Swaps in an antibody Fv against the CP4-57 regulatory protein AlpA

The target is AlpA from Pseudomonadota: MTTQTAPKREVPPIHPSATHASDLQLAARYGVGRATIWRWAQNGRIPQPVKLSPGCTRWRLADLEEWEAAQ

The starting Fv, with heavy and light chains each numbered sequentially: VH: EVQLVESGGGLVQPGGSLRLSCAASGFTISSYSMTWVRQAPGKGLEWVSYIFKINDKTYYADSVKGRFTISRDNSKNTLYLQMNSLRAEDTAVYYCARNYVLYAYEFLDVWGQGTLVTVSS VL: DIQMTQSPSSLSASVGDRVTITCQASQDVRGFLNWYQQKPGKAPKLLIYDAKYLYTGVPSRFSGSGSGTDFTFTISSLQPEDIATYYCQQIIKFPFTFGQGTKVEIK

This is the structural model for those sequences.
């Protein structure tokens, strides 16, 4: 029998050579929850994510960097 | 040590107004999103309103839009719910709750004890 | 609005029984679903967040699973102190709707 608990460690930073970020990584980057990242995407506040495969939706870092620069 | 205490409930006639207060202690209210949830007697929980921590943007259930206003006074560390044009269906216990973010997961971690609002002729 | 439908609306079970409650969302909520317990006359308290993670101090007999639209909450061995109403809540989209609740009683 296994009990599930949330990861207790700090969210890993985005790797310097990464091209995409997860919702968890963006939540940490912007100081909000994962649900907020998804609400912002749904409302058009941040760039739309891409679905790389079933269950794997990520944000292109190039899109985010362009968006961040325009803020 | 973290605590929320609601007050301001009572008996009010239909069409009347009431302001609920939610005093926070043990934390700074402006650092968190905050939520009002209500529960009619013998019924389930109903999300009512929310204020976002970053820009104080507010959101409401359709049943209360245009009649209720969520706000806070950071100098008093207090959340408010101004309720206007009250109706019988607004009769409920009103809870305030803190929206917490733990490792990027959001939830209501602290609730007050609730304050009863009765709207009756 | 996203409708959250819990099943069953109420149940009665013996101490030690496994209890299962389901929550179905009318739209994809991904994993952004929390479970709350409310004992009679008390404010709700958090048990499970993000569909599956046990909140601090919550006994390990409580668990949750699911994603998308179908979620399950389980009490592995029901205890007398688990008499309460249980609520799911989605937090992906305003308004952050609750399920109608499931009242759990002891036979």
């Amino acid at each position: 029998m296994t009990t599930q608990t949330a990861p207790k460690r700090e969210v890993p930073p985005i790797h310097p050579s990464a091209t995409h970020a997860s919702d968890l990584q963006l939540a940490a980057r912007y100081g909000v929850g994962r649900a907020t990242i998804w609400r912002w995407a749904q409302n058009g506040r941040i760039p739309q994510p891409v679905k790389l495969s079933p269950g794997c939706t990520r944000w292109r870092l190039a899109d985010l960097e362009e968006w961040e620069a325009a803020q | 040590e973290v605590q929320l205490v609601e007050s301001g409930g009572g008996l009010v006639q239909p069409g009347g107004s009431l302001r609920l207060s939610c005093a926070a202690s043990g934390f700074t209210i402006s650092s968190y999103s905050m939520t009002w949830v209500r529960q009619a007697p013998g019924k389930g929980l109903e999300w009512v309103s929310y204020i976002f921590k970053i820009n104080d943007k507010t959101y409401y259930a359709d049943s209360v839009k245009g009649r209720f206003t969520i706000s806070r006074d950071n100098s008093k560390n207090t959340l408010y719910l101004q309720m206007n044009s009250l109706r019988a269906e607004d009769t409920a216990v009103y809870y305030c709750a803190r929206n917490y973010v733990l490792y990027a997961y959001e939830f209501l971690d602290v609730w007050g004890q609730g304050t009863l609002v009765t709207v009756s002729s | 609005d996203i409708q959250m439908t819990q099943s069953p609306s109420s149940l009665s079970a013996s101490v030690g029984d496994r209890v299962t409650i389901t929550c179905q969302a009318s739209q994809d909520v991904r994993g952004f679903l929390n479970w709350y317990q409310q004992k009679p006359g008390k404010a709700p308290k958090l048990l499970i967040y993000d569909a599956k993670y046990l909140y601090t101090g919550v006994p390990s007999r409580f668990s949750g699973s699911g994603s998308g639209t179908d979620f399950t909450f389980t009490i592995s061995s029901l205890q007398p102190e688990d008499i309460a109403t249980y609520y799911c809540q989605q937090i992906i989209k305003f308004p952050f709707t609750f399920g109608q609740g499931t009242k759990v009683e002891i036979k």

All structures and binding outcomes here are computed predictions, and none has been measured experimentally.

Round 1. The swaps are heavy N55D + light I92Y. Heavy Asn55, in CDR-H2, has no stable contact, while light Ile92, in CDR-L3, rests on target Trp38. The pair improves predicted affinity and becomes the incumbent. Asp55 forms a salt bridge with target Arg45. Tyr92 keeps the Trp38 contact, packs against and hydrogen-bonds to target Gln42, and bonds through its backbone to target Arg39. Either the charge pairing or the longer, polar ring could account for the gain.

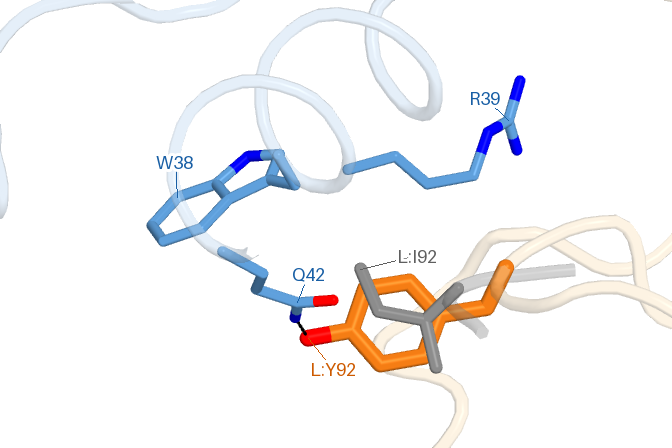
Light I92Y, with the old side chain in gray, the new one in orange, and target Trp38, Arg39 and Gln42 in blue. In every panel, a dashed line is a polar contact in that particular model; some don't hold up in repeat predictions, and the text doesn't count them.

Round 2. In heavy V101I + light Y92I, the CDR-H3 valine only grazes target Val32 and Gly33, and the tyrosine engages target Trp38, Arg39 and Gln42. Judged against the incumbent, predicted binding is about the same, so neither swap is kept. Heavy Ile101 sits more firmly on Val32 and Gly33, while light Ile92 scarcely reaches the target. The effects may cancel, or both may be small.

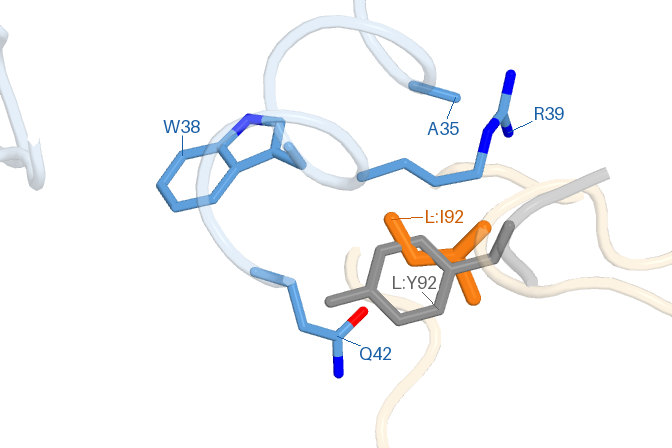
Light Y92I beside target Ala35, Trp38, Arg39 and Gln42.

Round 3. Heavy F52G + V101D replaces a CDR-H2 ring lying on target Val32, Thr36 and Trp40, along with the lightly engaged valine. Introduced into the binder, the swaps lower predicted affinity and are dropped. The pose moves, Gly52 holds no contact, and Asp101 makes a backbone hydrogen bond with target Gly33. Losing the ring and bringing a charge to a nonpolar patch are both plausible costs.

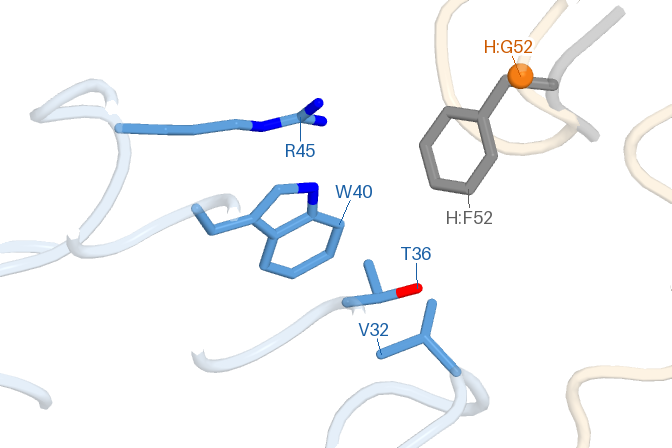
Heavy F52G with target Val32, Thr36, Trp40 and Arg45.

Round 4. Heavy K53L + light R30T changes a CDR-H2 lysine that hydrogen-bonds to the backbone of target Gly31 and a CDR-L1 arginine that lies against target Trp38. The pair greatly weakens the predicted interaction and is discarded. The model cannot place the variant reliably. Leucine has no side-chain hydrogen-bond donor and threonine lacks arginine's reach, so either could be responsible.

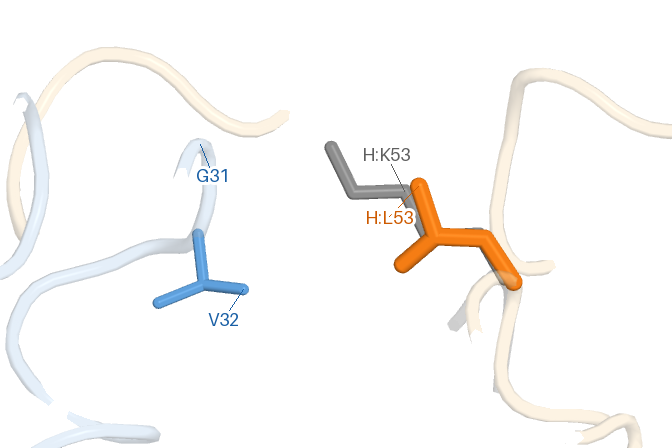
Heavy K53L, laid onto the earlier design's pose, near target Gly31 and Val32.

Round 5. Heavy Y105G removes a CDR-H3 ring that touches target Pro7 and Arg34. This single swap improves predicted affinity and gives a new incumbent. Gly105 makes no lasting contact, but the pose shifts: heavy Leu102 gains target Gly31, and heavy Tyr103 gains target Val11 and Leu24, while heavy Ala104 leaves Arg34. A small, flexible residue probably lets the loop settle with its neighbors against nonpolar surface.

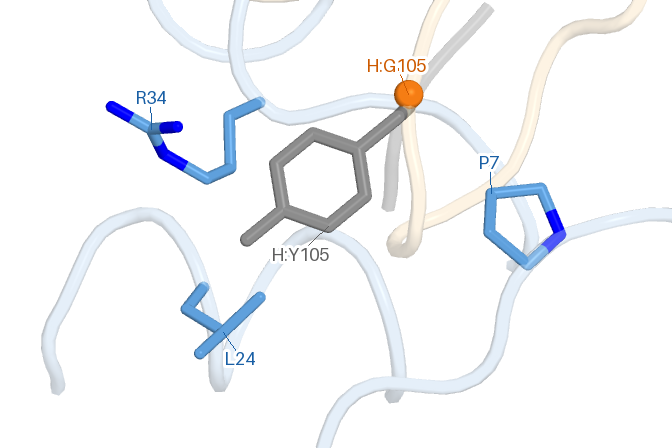
Heavy Y105G with target Pro7, Leu24 and Arg34.

Round 6. In heavy A104D + light K93R, the CDR-H3 alanine touches target Pro7 and the CDR-L3 lysine touches target Gln42. Relative to the incumbent, predicted binding is diminished, and the pair is set aside. Light Arg93 stays on Gln42, and heavy Asp104 forms a salt bridge with target Arg9. However, heavy Lys53, Ile54 and Leu102 lose their hold on target Gly31 and Val32, which may cost more than the bridge returns.

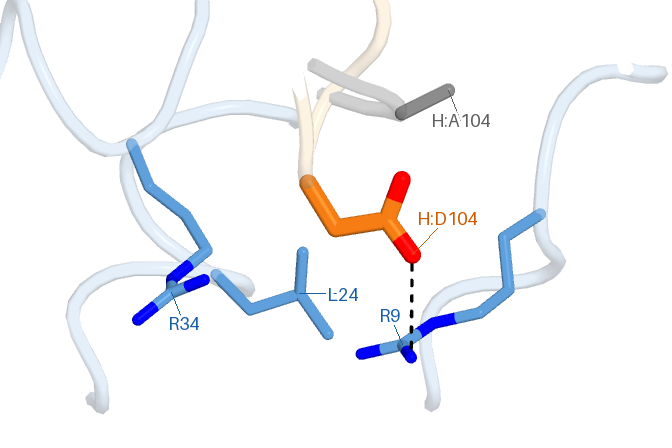
Heavy A104D, with the old binder laid onto the new pose, beside target Arg9, Leu24 and Arg34.

Round 7. The swaps are heavy Y100N + light Y92L + light K93R. Heavy Tyr100 rests on target Ala6, light Tyr92 on target Trp38 and Gln42, and light Lys93 on Gln42. Predicted affinity is roughly conserved, and the incumbent stays. Asn100 has no stable contact, and Leu92 and Arg93 only brush the target. In a shifted pose, heavy Ile54 reaches target Trp40 and heavy Tyr103 reaches target Lys8 and Arg9, perhaps offsetting the losses.

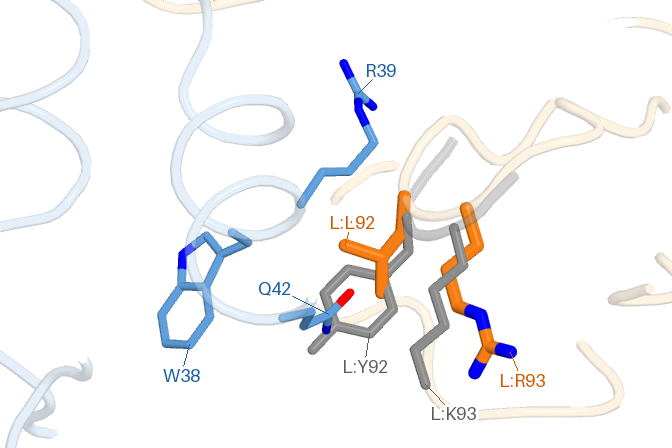
Light Y92L + K93R with target Trp38, Arg39 and Gln42.

Round 8. Heavy F107Q + light Y53F alters a CDR-H3 ring on target Pro7 and a CDR-L2 ring on target Arg9. The predicted interaction weakens sharply, and neither swap is kept. Light Phe53 still meets Arg9, but heavy Gln107 loses Pro7, and heavy Val101, Leu102 and Tyr103 also give up contacts. Phe107 may brace the loop, although the missing tyrosine hydroxyl could matter too.

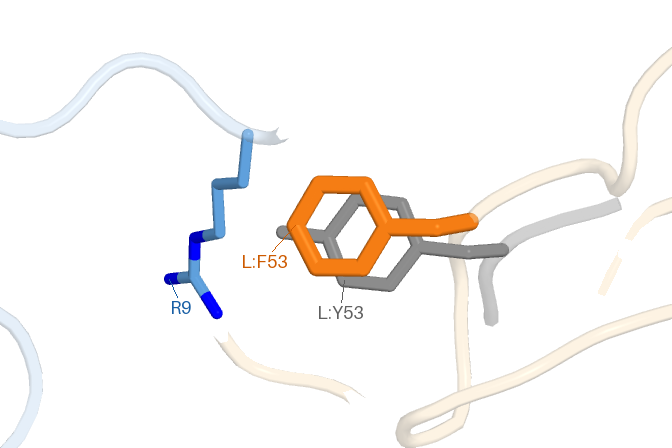
Light Y53F beside target Arg9.

Round 9. Heavy D55W + F107M replaces the aspartate paired with target Arg45 and the phenylalanine on target Pro7. The pair weakens predicted affinity and is dropped. The pose changes, Trp55 lies against Arg45 with no charge to offer it, and Met107 makes no stable contact. The result fits a preference for an acid at heavy 55, a ring at heavy 107, or both.

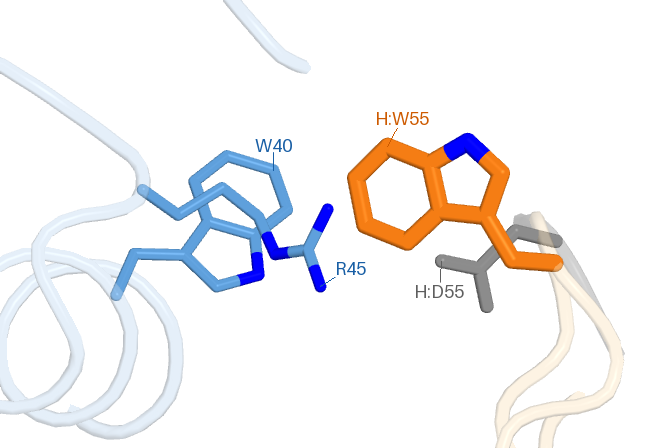
Heavy D55W with target Trp40 and Arg45.

Round 10. The swaps are heavy L102W + heavy D109N + light F32W. In CDR-H3, Leu102 touches target Gly31 and Asp109 has no regular partner, while light Phe32, in CDR-L1, sits against target Arg34, Ala35 and Trp38. Against the incumbent, predicted binding is much diminished, and the set is discarded. No dependable pose emerges. Either tryptophan may be too bulky for its site, or the lost charge may disturb CDR-H3.

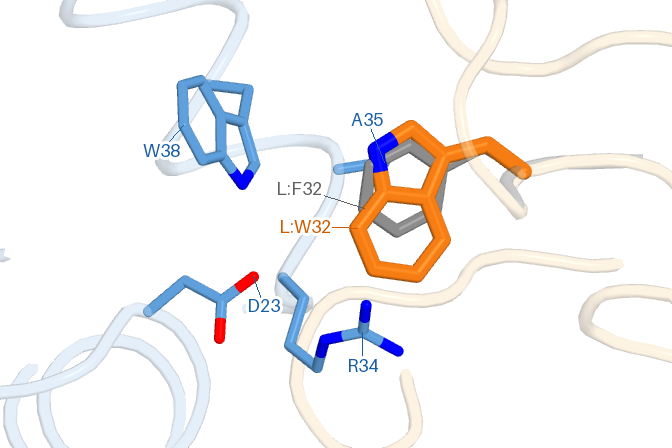
Light F32W, laid onto the earlier design's pose, with target Asp23, Arg34, Ala35 and Trp38.

Round 11. In heavy R98P + light R30S, the heavy arginine, at the base of CDR-H3, grazes target Gln4, and the light arginine lies on target Trp38. The variant has far lower predicted affinity and is not kept. Its placement is uncertain. Proline may distort the loop's base, and serine, like threonine in round 4, is probably too short to cover Trp38.

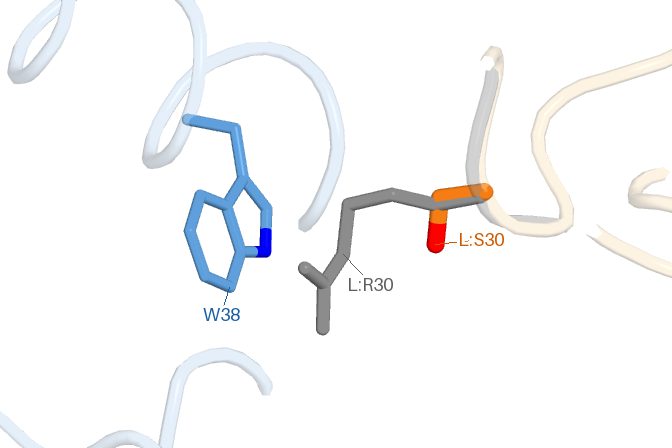
Light R30S, laid onto the earlier design's pose, beside target Trp38.

Round 12. Light K93R alone exchanges the lysine that touches target Gln42. It leaves the predicted interaction essentially unchanged, and the incumbent stands. Arg93 makes the same contact, as suits a similarly long, basic residue. This points to heavy A104D as the source of the decline in round 6.

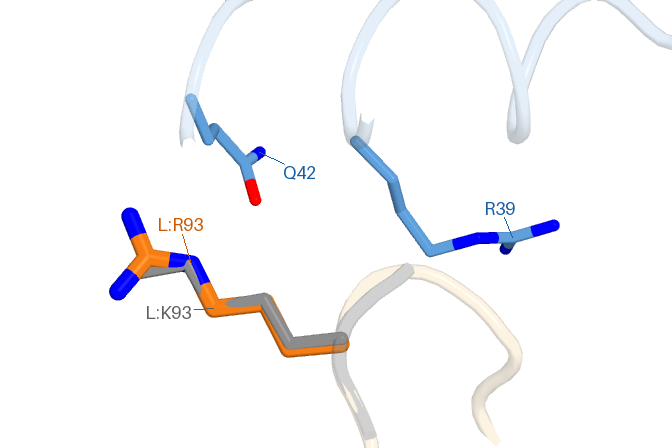
Light K93R with target Arg39 and Gln42.

Round 13. Light F32G + Y49N + Y53P removes Phe32 from target Arg34, Ala35 and Trp38, framework Tyr49 from target Pro7, and Tyr53 from target Arg9. The set severely weakens predicted affinity and is dropped. The model finds no trustworthy arrangement. Much of the light chain's aromatic surface disappears at once, and proline may also bend CDR-L2, so no single swap can be blamed.

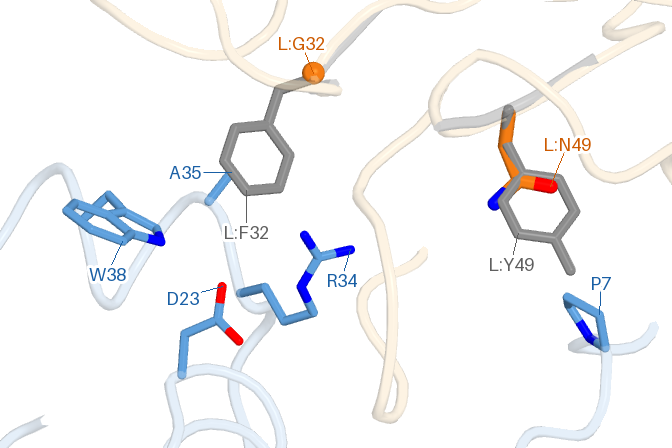
Light F32G + Y49N, laid onto the earlier design's pose, with target Pro7, Asp23, Arg34, Ala35 and Trp38.

Round 14. The swaps are heavy F52L + light Y55H + light Y92I. Heavy Phe52 covers target Thr36 and Trp40, light Tyr55 in CDR-L2 hydrogen-bonds to the backbone of target Thr5, and light Tyr92 holds target Trp38 and Gln42. Predicted binding falls far below the incumbent's, and the set is discarded. Leu52 and His55 have no stable contacts, and Ile92 retains only Trp38. Heavy Lys53, Ile54 and Asp55 also lose contacts, suggesting that Phe52 may seat CDR-H2, though it is never changed alone.

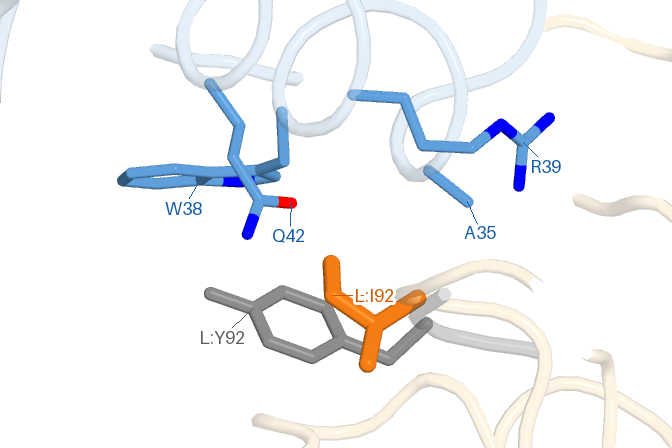
Light Y92I with target Ala35, Trp38, Arg39 and Gln42.

Round 15. Heavy V101I + light Y92I + light F96A changes the valine on target Val32, the tyrosine on target Trp38 and Gln42, and a CDR-L3 ring on target Arg39. Predicted affinity is compromised, and the incumbent remains. Heavy Ile101 keeps Val32 and light Ile92 keeps Trp38, but light Ala96 does not hold Arg39. The first two swaps were neutral together in round 2, making the lost phenylalanine the likeliest cause, although that comparison uses an earlier incumbent.

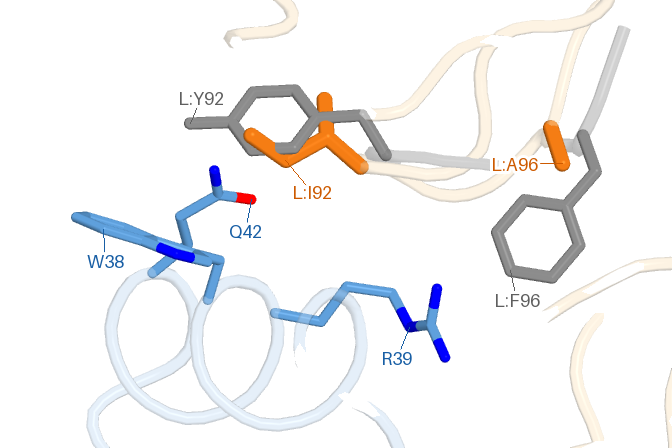
Light Y92I + F96A with target Trp38, Arg39 and Gln42.

Round 16. In heavy A104F + heavy D109Q + light Y53L, the alanine touches target Pro7, the aspartate has no stable contact, and the tyrosine lies on target Arg9. The swaps weaken the predicted interaction and are not kept. Heavy Phe104 reaches target Arg9 and Leu24, heavy Gln109 remains unengaged, and light Leu53 only skims Arg9. The pose shifts and CDR-H2 loses contacts with target Gly31, Val32 and Thr36, possibly because the added ring displaces the binder.

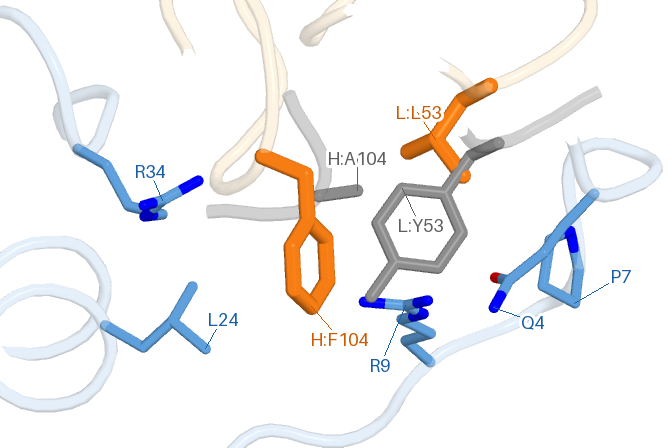
Heavy A104F + light Y53L with target Gln4, Pro7, Arg9, Leu24 and Arg34.

Round 17. The swaps are heavy A104D + light G31D + light K93R. Heavy Ala104 touches target Pro7, light Gly31 in CDR-L1 has no regular contact, and light Lys93 touches target Gln42. The set improves predicted affinity and becomes the incumbent. Light Asp31 forms a salt bridge with target Arg34, while heavy Asp104 only grazes target Thr5 and light Arg93 only grazes target Arg39 and Gln42. Since G31D is the sole difference from round 6, it earns the credit, probably by joining light Asp50 in pairing with Arg34.

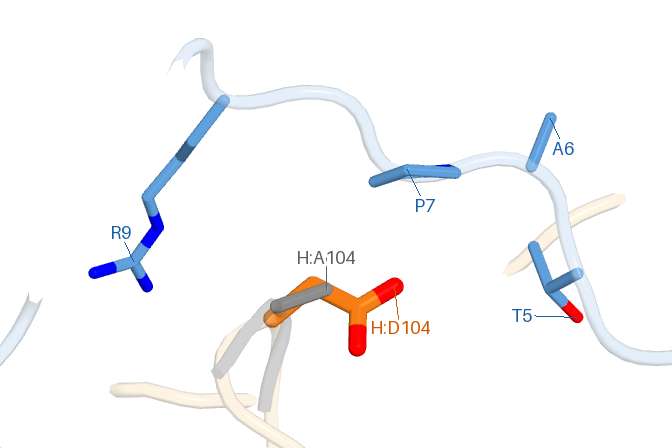
Heavy A104D with target Thr5, Ala6, Pro7 and Arg9.

The round 17 design is the best overall, with a confidently modelled interface and far better predicted binding than the start. It carries heavy N55D + A104D + Y105G and light G31D + I92Y + K93R.

Final sequence: VH: EVQLVESGGGLVQPGGSLRLSCAASGFTISSYSMTWVRQAPGKGLEWVSYIFKIDDKTYYADSVKGRFTISRDNSKNTLYLQMNSLRAEDTAVYYCARNYVLYDGEFLDVWGQGTLVTVSS VL: DIQMTQSPSSLSASVGDRVTITCQASQDVRDFLNWYQQKPGKAPKLLIYDAKYLYTGVPSRFSGSGSGTDFTFTISSLQPEDIATYYCQQIYRFPFTFGQGTKVEIK

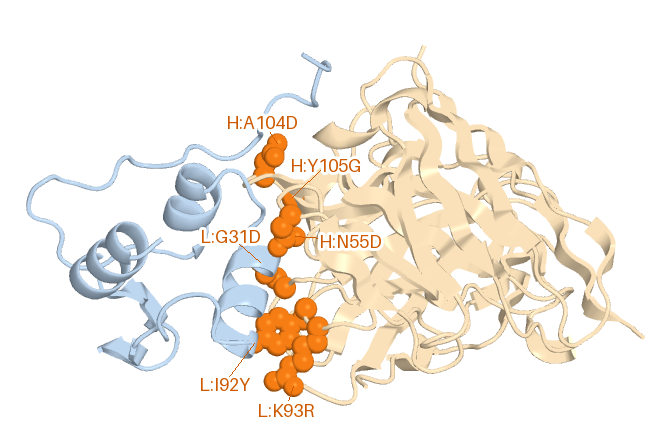
The final complex, with the target in pale blue, the binder in pale orange, and side chains that differ from the start as orange spheres.

The predictions favor a binder that meets the target's arginines with acids: light Asp31 and Asp50 at Arg34, heavy Glu106 at Arg39, and heavy Asp55 at Arg45. They also favor rings along the helix bearing Arg34 to Gln42, with heavy Phe52 on Thr36 and Trp40, light Phe32 on Arg34, Ala35 and Trp38, and light Phe94 and Phe96 on Arg39. Long side chains appear to suit light 30, over target Trp38, and heavy 53, at the target Gly31 backbone. In CDR-H3, glycine at 105 seems to let Leu102 reach target Gly31 and Tyr103 cover target Val11, Leu24, Ala27 and Ala28. Light 92 and 93 appear more tolerant. The strongest evidence concerns heavy Gly105 and light Asp31, as most other preferences rest on combined swaps or contacts alone.

The predictions discourage replacing the rings at heavy 52 and 107 or light 32, 53 and 96, shortening light Arg30, and adding proline or bulky residues to CDR-H3. They also disfavor a new contact, even a salt bridge to target Arg9, that comes at the expense of the grip on target Gly31 and Val32.